# Designing a nanobody against a putative histone H1-like HC2

The target is a putative histone H1-like HC2 from Oxalobacteraceae.

Target sequence: MPSGKPTSGIKSLPDSKAKVKKAKLVRDSFTMPADEYQVLGDVKKLFLKAGLEVKKSELLRVGVALIRDLDLANLKLAVASLPPVKAGRPKKEK

Starting nanobody, numbered sequentially along the chain: EVQLLESGGGLVQPGGSLRLSCAASGRITEGAIMAWFRQAPGKERELVSEIIRGFPIEYADSVKGRFTISRDNSKNTLYLQMNSLKPEDTAVYYCNARDLVGGRFYEYWGQGTLVTVSS

The two are predicted to dock like this:
């Protein structure tokens, strides 16, 4: 079950003194059914209608954050709930 | 709303067999986890067996080789074939379903069906 993040009682740091460590970035590629991939585009359009812009990569990071909070039983349920794809060798994606 | 209704319980002698059924009213997706649990008097409810699409079927050690779970999606029904029944199998047997629909997790329980194994 996802949980809400508590609001910190600490005010933001002063402008000039905090250093934020640069996160390591990992690059990879994956394939998925086109209708599932389209959800990323649909959500971007929803944000644009509200005057906001988000990146597809940010939407994927939201998805990863949500699955991080699931226990094994719910992870299995989520995987089992995906529509099946055709059996066979994975295809290369460009 | 989804409702689960168990049937097939009863009194049976040791070594006998029973087949439990769990009919679901309402929509449960094919990807849902469906399971049988049981609770003997004075004990905690324990998992007997579960089906998860794409994963191996699991059985409690105490029932392996004797019980068989199956699911018929066209009839929206879960079954438990119980063979070689023992007095320690005496319990109320509950049907359970867990589903993920529209990004939300749902859990449903039946009312239970009593199985008594006694001479």
């Amino acid at each position: 079950m996802p949980s809400g993040k508590p609001t910190s009682g600490i005010k933001s740091l002063p402008d000039s003194k905090a250093k934020v460590k640069k996160a390591k970035l990992v690059r990879d590629s994956f394939t998925m059914p086109a209708d599932e991939y389209q959800v990323l585009g649909d959500v971007k359009k929803l944000f644009l209608k509200a005057g906001l812009e988000v990146k597809k990569s940010e939407l994927l990071r939201v998805g990863v954050a949500l699955i991080r909070d699931l226990d094994l039983a719910n992870l299995k349920l989520a995987v089992a709930s995906l529509p099946p794809v055709k059996a066979g060798r994975p295809k290369k994606e460009k | 709303e989804v409702q689960l209704l168990e049937s097939g319980g009863g009194l049976v002698q040791p070594g006998g067999s029973l087949r439990l059924s769990c009919a679901a009213s309402g929509r449960i997706t094919e990807g849902a986890i469906m399971a049988w649990f049981r609770q003997a008097p004075g004990k905690e409810r324990e998992l007997v067996s579960e089906i998860i699409r794409g994963f191996p079927i699991e059985y409690a050690d105490s029932v392996k080789g004797r019980f068989t779970i199956s699911r018929d999606n066209s009839k929206n029904t879960l079954y438990l074939q119980m063979n070689s029944l023992k007095p320690e199998d005496t319990a109320v047997y509950y049907c359970n379903a867990r589903d993920l629909v529209g990004g939300r997790f749902y859990e449903y329980w039946g009312q239970g069906t009593l199985v008594t194994v006694s001479s």

All structures and binding effects here are computed rather than measured, and may be mistaken.

## Step 1: F105L

Problem: What happens when F105, in the nanobody's CDR3, becomes leucine?

Solution: The mutation is predicted to diminish binding and is dropped. F105 rests against target L70, N74 and L77, while the variant cannot be placed reliably. Leucine is also hydrophobic, but may lack the broad, flat surface needed to span these residues.

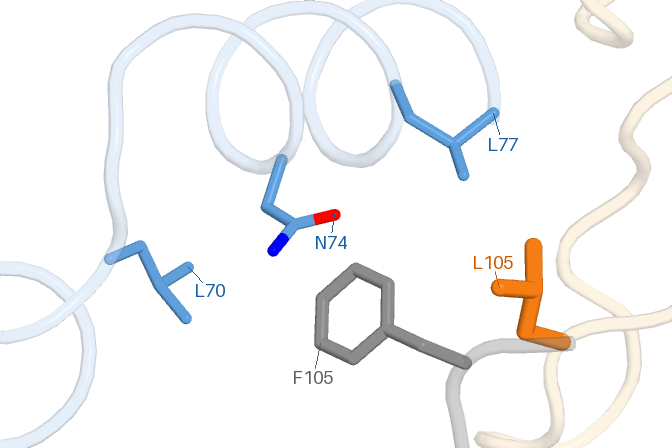
F105L beside target L70, N74 and L77, with the old side chain gray, the new one orange and target residues blue. The close-ups each come from a single predicted structure, whose polar contacts are dashed; the description keeps to bonds found in a majority of the models.

## Step 2: L100T

Problem: How does threonine fare in place of L100 in CDR3?

Solution: This variant is predicted to bind more weakly, so leucine stays. L100 lies against L77, A78 and S81 of the target helix. The variant's placement is uncertain, but a shorter, more polar side chain would plausibly cover this largely nonpolar patch less well.

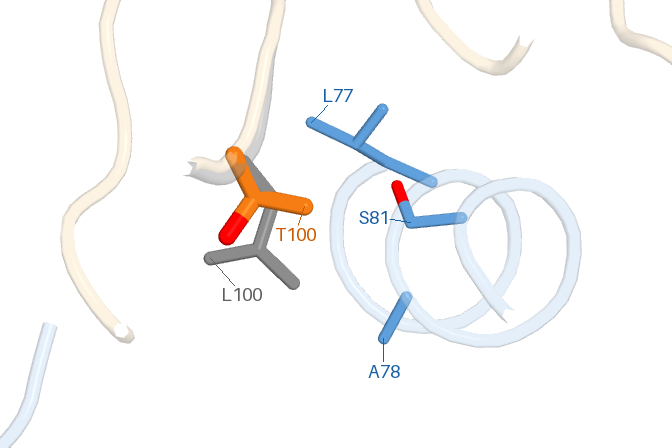
L100T laid onto the earlier design's pose, with target L77, A78 and S81.

## Step 3: D99Y

Problem: What follows from replacing CDR3's D99 with tyrosine?

Solution: D99Y is predicted to destabilize the complex and is discarded. The aspartate only grazes target L77, and the variant has no dependable binding arrangement, so contacts offer little explanation. Perhaps D99 helps shape the loop.

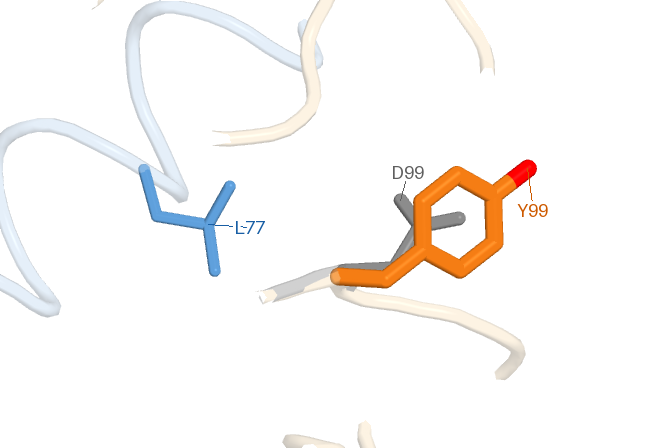
D99Y with target L77.

## Step 4: I33L

Problem: Does it matter if I33 in CDR1 becomes its isomer, leucine?

Solution: I33L is predicted to boost binding and joins the parent sequence. Isoleucine contacts target L77, whereas leucine, which branches farther from the backbone, meets A73. Binder E50 gains a salt bridge to target K76, and binder I52 reaches target L77 and A80, although binder R53 loses its hydrogen bond to the target's L82 backbone. The new shape seems to let the surrounding residues settle better against the helix.

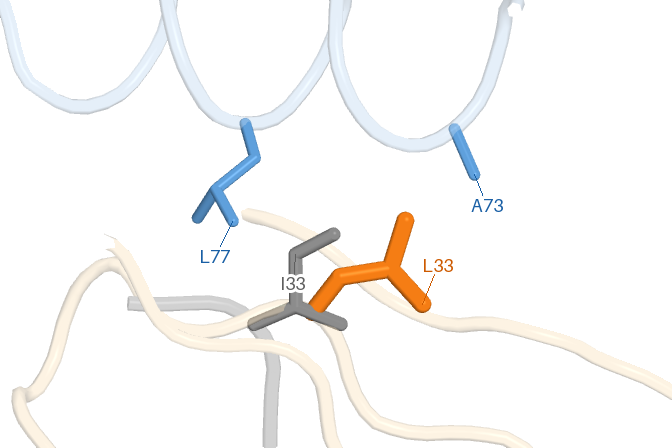
I33L with target A73 and L77.

## Step 5: I52V

Problem: What is the effect of shortening I52 in CDR2 to valine?

Solution: The nanobody is predicted to bind more tightly, and V52 is carried forward. Isoleucine touches target K76, L77 and A80; valine retains only K76, while neighboring binder R53 now packs against A80. A smaller side chain may give the loop room to fit better, even as its own contact shrinks.

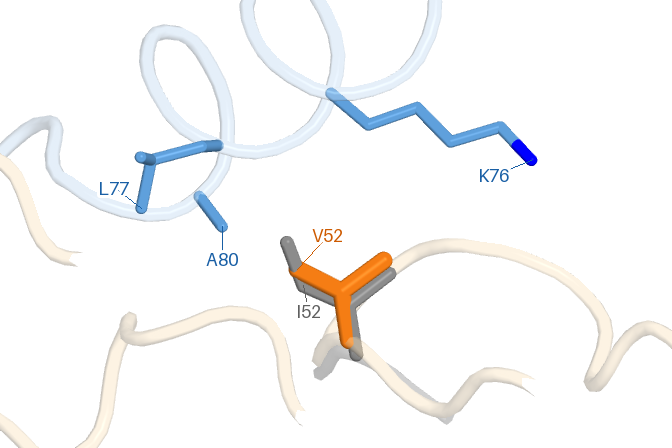
I52V with target K76, L77 and A80.

## Step 6: L33I and R53S

Problem: What if L33 in CDR1 returns to isoleucine while R53 in CDR2 becomes serine?

Solution: The pair is predicted to diminish binding sharply, and neither is kept. I33 touches both A73 and L77 of the target, but S53 only brushes A80, giving up arginine's packing and backbone hydrogen bond there. Binder V52 also loses target K76, and binder R98 loses target A73. Serine is probably too short to stand in for arginine, but step 4 also disfavors I33, so the loss cannot be assigned to one mutation.

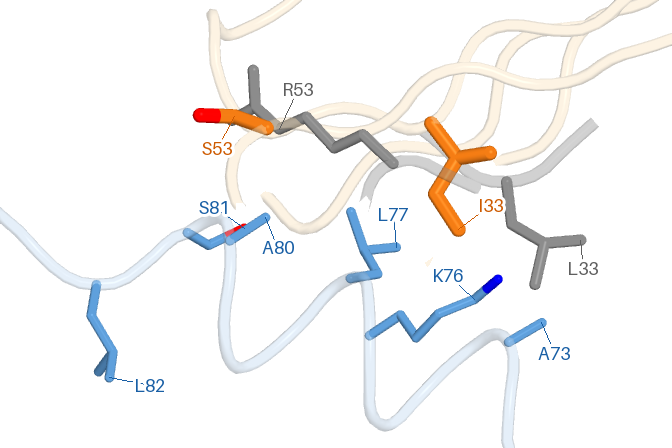
L33I and R53S with target A73, K76, L77, A80, S81 and L82.

## Step 7: F55Y

Problem: How does the complex respond when CDR2's F55 gains a hydroxyl, becoming tyrosine?

Solution: Binding is predicted to weaken, so the parent sequence stands. Both rings lie against target K76 and V79, leaving the difference unexplained by contacts. One possibility is that a polar group is unwelcome beside valine and the hydrocarbon stem of lysine.

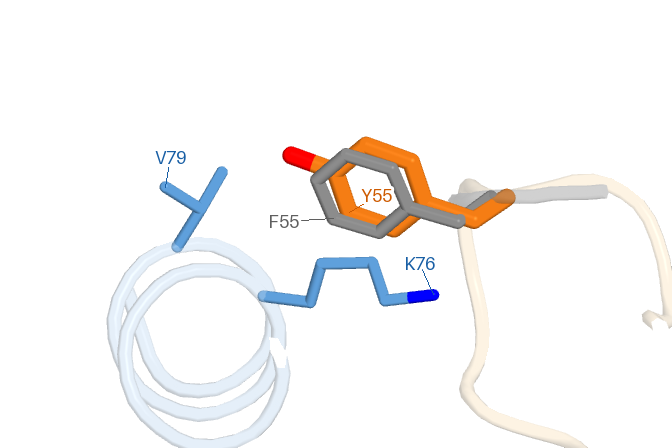
F55Y with target K76 and V79.

## Step 8: Y106N

Problem: What does exchanging Y106 in CDR3 for asparagine do?

Solution: Predicted binding is essentially unchanged, and the mutation is not adopted. Neither side chain makes lasting contact with the target, which probably explains why such different chemistry matters so little.

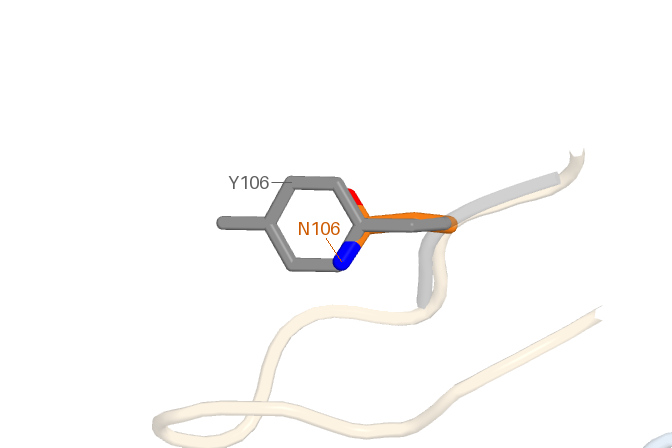
Y106N, with no target residue close enough to be drawn.

## Step 9: F105H

Problem: How does histidine compare with phenylalanine at CDR3 position 105?

Solution: F105H is predicted to destabilize the complex greatly and is set aside. Where phenylalanine covers target L70, N74 and L77, histidine only skims the last two. Binder R98 also loses its packing on target A73. Histidine is aromatic, but apparently too small and polar for this leucine-flanked surface.

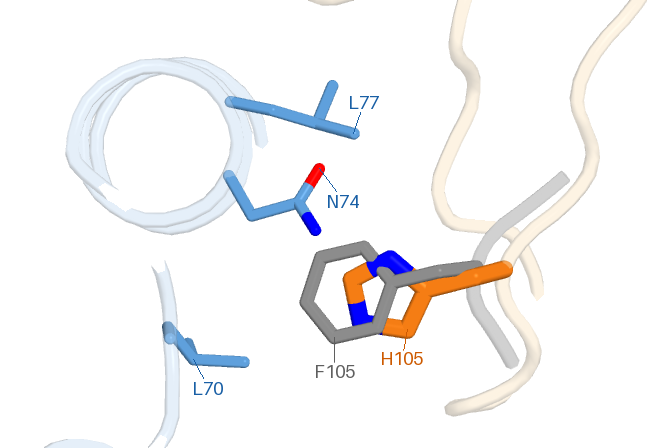
F105H with target L70, N74 and L77.

## Step 10: F55E

Problem: What results from putting glutamate in place of F55 in CDR2?

Solution: The variant is predicted to bind more weakly, and F55 remains. Glutamate still lies against target K76 but loses V79, and no salt bridge appears despite the opposite charges. This position seems to need nonpolar surface more than a charge to match the lysine.

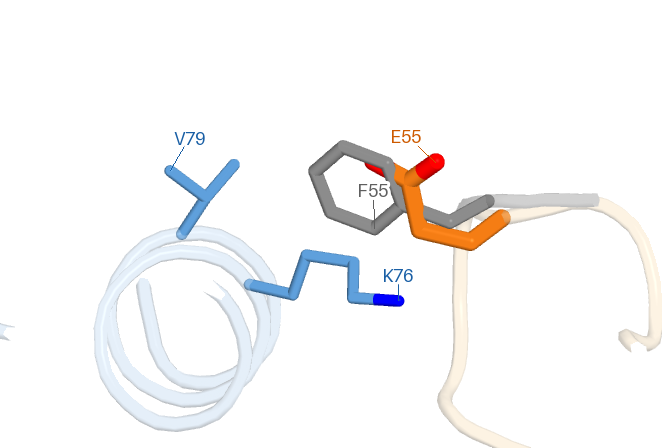
F55E with target K76 and V79.

## Step 11: R98H

Problem: What happens if R98 in CDR3 becomes histidine?

Solution: Predicted binding falls steeply, so arginine is retained. R98 forms a salt bridge with target D71, packs against A73 and hydrogen-bonds to N74. Histidine makes only glancing contact with N74 and L77, and the nanobody shifts on the target. Being shorter and mostly neutral, it probably cannot supply the reach and charge that anchor this loop.

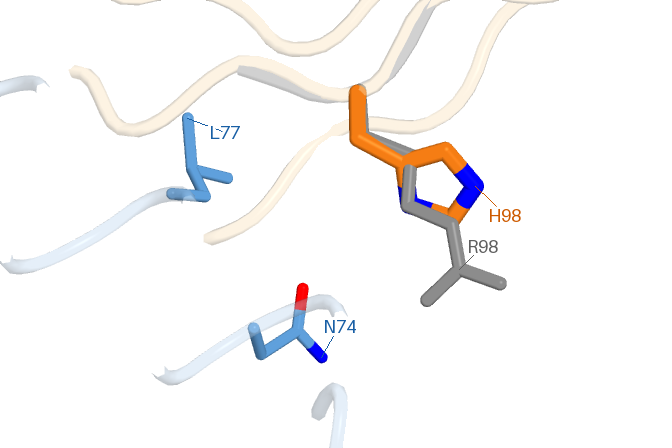
R98H with target N74 and L77, the old binder laid onto the new pose.

## Step 12: L100A

Problem: What is the consequence of trimming CDR3's L100 to alanine?

Solution: L100A is predicted to diminish binding and is not kept. In the current parent sequence, leucine contacts target L77 and A78; alanine reaches only L77. Together with step 2, this suggests that the position needs hydrophobic bulk, and that simply being nonpolar is insufficient.

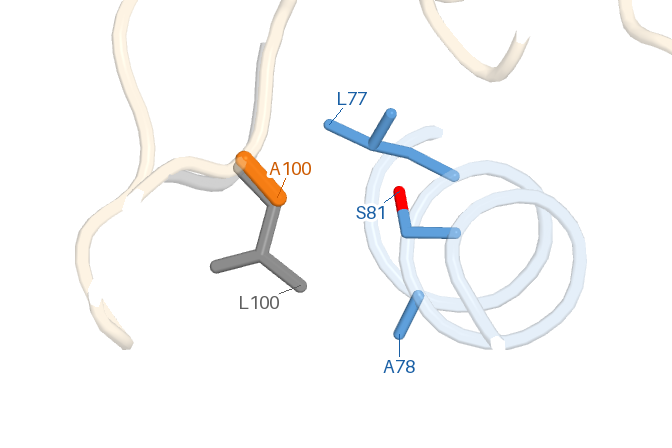
L100A with target L77, A78 and S81.

## Step 13: G31W and V101I

Problem: What comes of changing G31 in CDR1 to tryptophan and V101 in CDR3 to isoleucine?

Solution: Together they are predicted to stabilize the complex, and both enter the parent sequence. Glycine, lacking a side chain, only grazes target L77, A80 and S81, whereas tryptophan lays its large ring against A80 and S81. Position 101 has no persistent target contact before or after. The added packing makes W31 the likelier contributor, but neither mutation is tested alone.

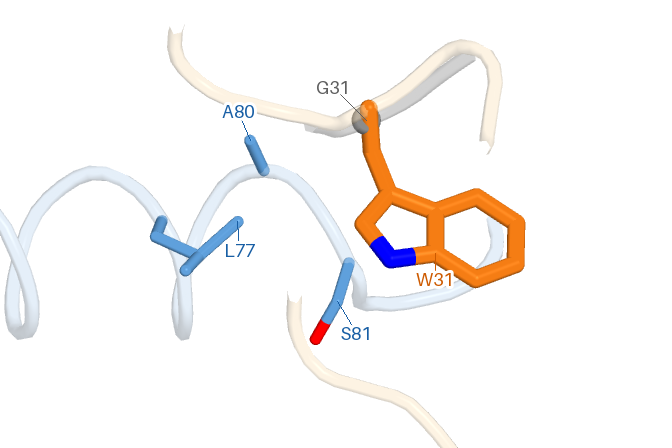
G31W with target L77, A80 and S81.

## Step 14: F55D

Problem: How does aspartate perform in place of F55 in CDR2?

Solution: This mutation is predicted to destabilize the complex and is dropped. The ring's packing on target K76 and V79 dwindles to a faint touch on K76. All three replacements tried here add polarity and fare worse, suggesting a preference for a fully nonpolar side chain.

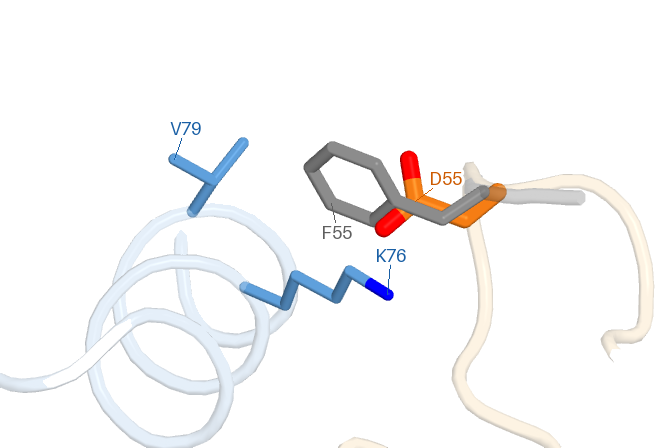
F55D with target K76 and V79.

## Step 15: F105N

Problem: What does asparagine do in place of CDR3's F105?

Solution: The nanobody is predicted to bind far more weakly, so phenylalanine stays. Asparagine loses target L70 and scarcely reaches N74 and L77. Read alongside the leucine and histidine variants, this points to a need for both size and hydrophobicity.

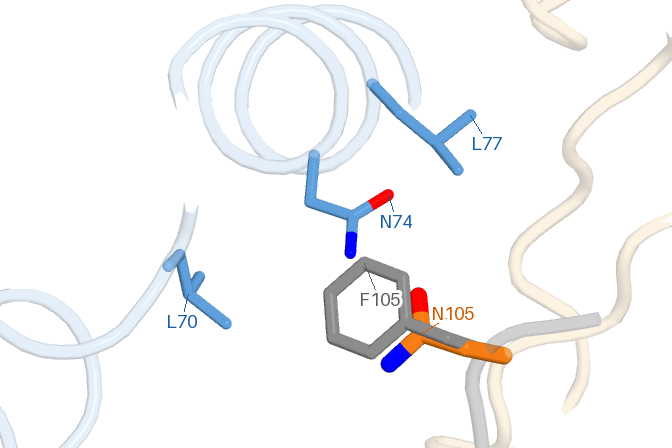
F105N with target L70, N74 and L77.

## Step 16: L100P and F105Y

Problem: What happens when CDR3 takes both proline at position 100 and tyrosine at 105?

Solution: The combination is predicted to diminish binding severely and is discarded. In the parent sequence, L100 covers target L77 and A78, and F105 covers L70, N74 and L77; the variant yields no trustworthy placement. Proline may distort the loop, and tyrosine may force a hydroxyl against nonpolar surface, but their effects cannot be separated.

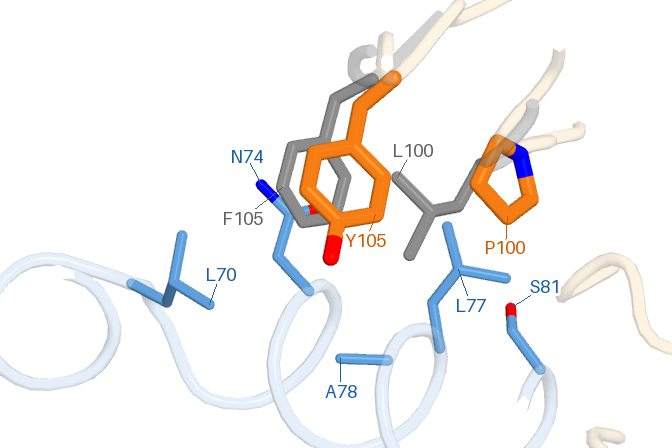
L100P and F105Y with target L70, N74, L77, A78 and S81.

## Step 17: V52Y

Problem: How does the design respond to tyrosine in place of V52 in CDR2?

Solution: A large loss of binding is predicted, and V52 is retained. Tyrosine keeps the packing on target K76 and adds a hydrogen bond to it, so the contacts alone do not account for the result. Since valine also outperforms isoleucine, space here is probably limited, and crowding may cost more than the hydrogen bond returns.

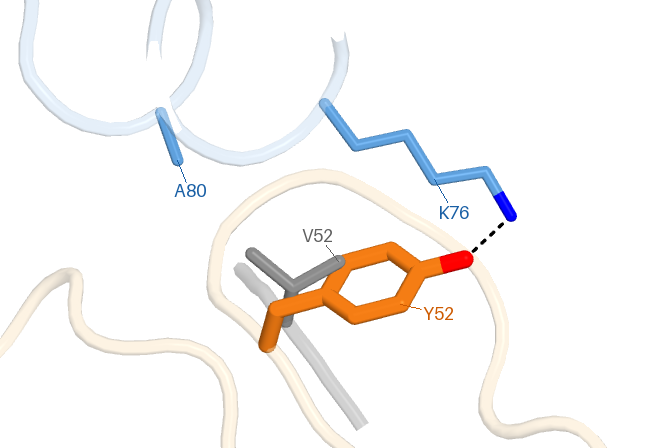
V52Y with target K76 and A80.

## The resulting design

The best design comes from step 13 and carries G31W, I33L, I52V and V101I. It is predicted to bind far more tightly than the starting nanobody, with moderate confidence in the modelled interface.

Final sequence: EVQLLESGGGLVQPGGSLRLSCAASGRITEWALMAWFRQAPGKERELVSEIVRGFPIEYADSVKGRFTISRDNSKNTLYLQMNSLKPEDTAVYYCNARDLIGGRFYEYWGQGTLVTVSS

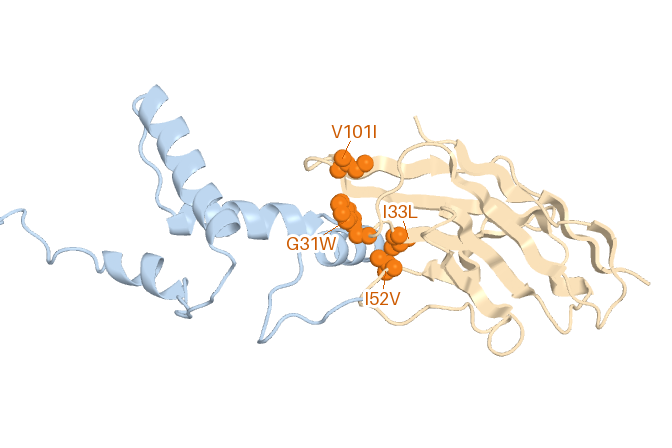
The whole final complex, with the target pale blue, the binder pale orange and side chains that differ from the start as orange spheres.

## What this target wants from a binder

The predictions favor a binder that covers the target's helix from A73 to S81, along with the adjoining loop residues L70 and D71. In CDR3, they favor a long, positive R98 to engage target D71, A73 and N74, a bulky aliphatic L100 against L77 and A78, and a nonpolar ring, F105, across L70, N74 and L77.

In CDR2, they favor a compact V52 against target K76 and a nonpolar F55 over K76 and V79. Binder E50 and E58 form salt bridges with K76, and binder R53 hydrogen-bonds to the target's A80 backbone, though none of these three is tested alone. In CDR1, leucine at 33 suits target A73, and W31 against A80 and S81 appears helpful, at least alongside I101.

The predictions argue against smaller or more polar side chains at binder positions 100 and 105, added polarity at 55, extra bulk at 52, histidine at 98 and tyrosine at 99.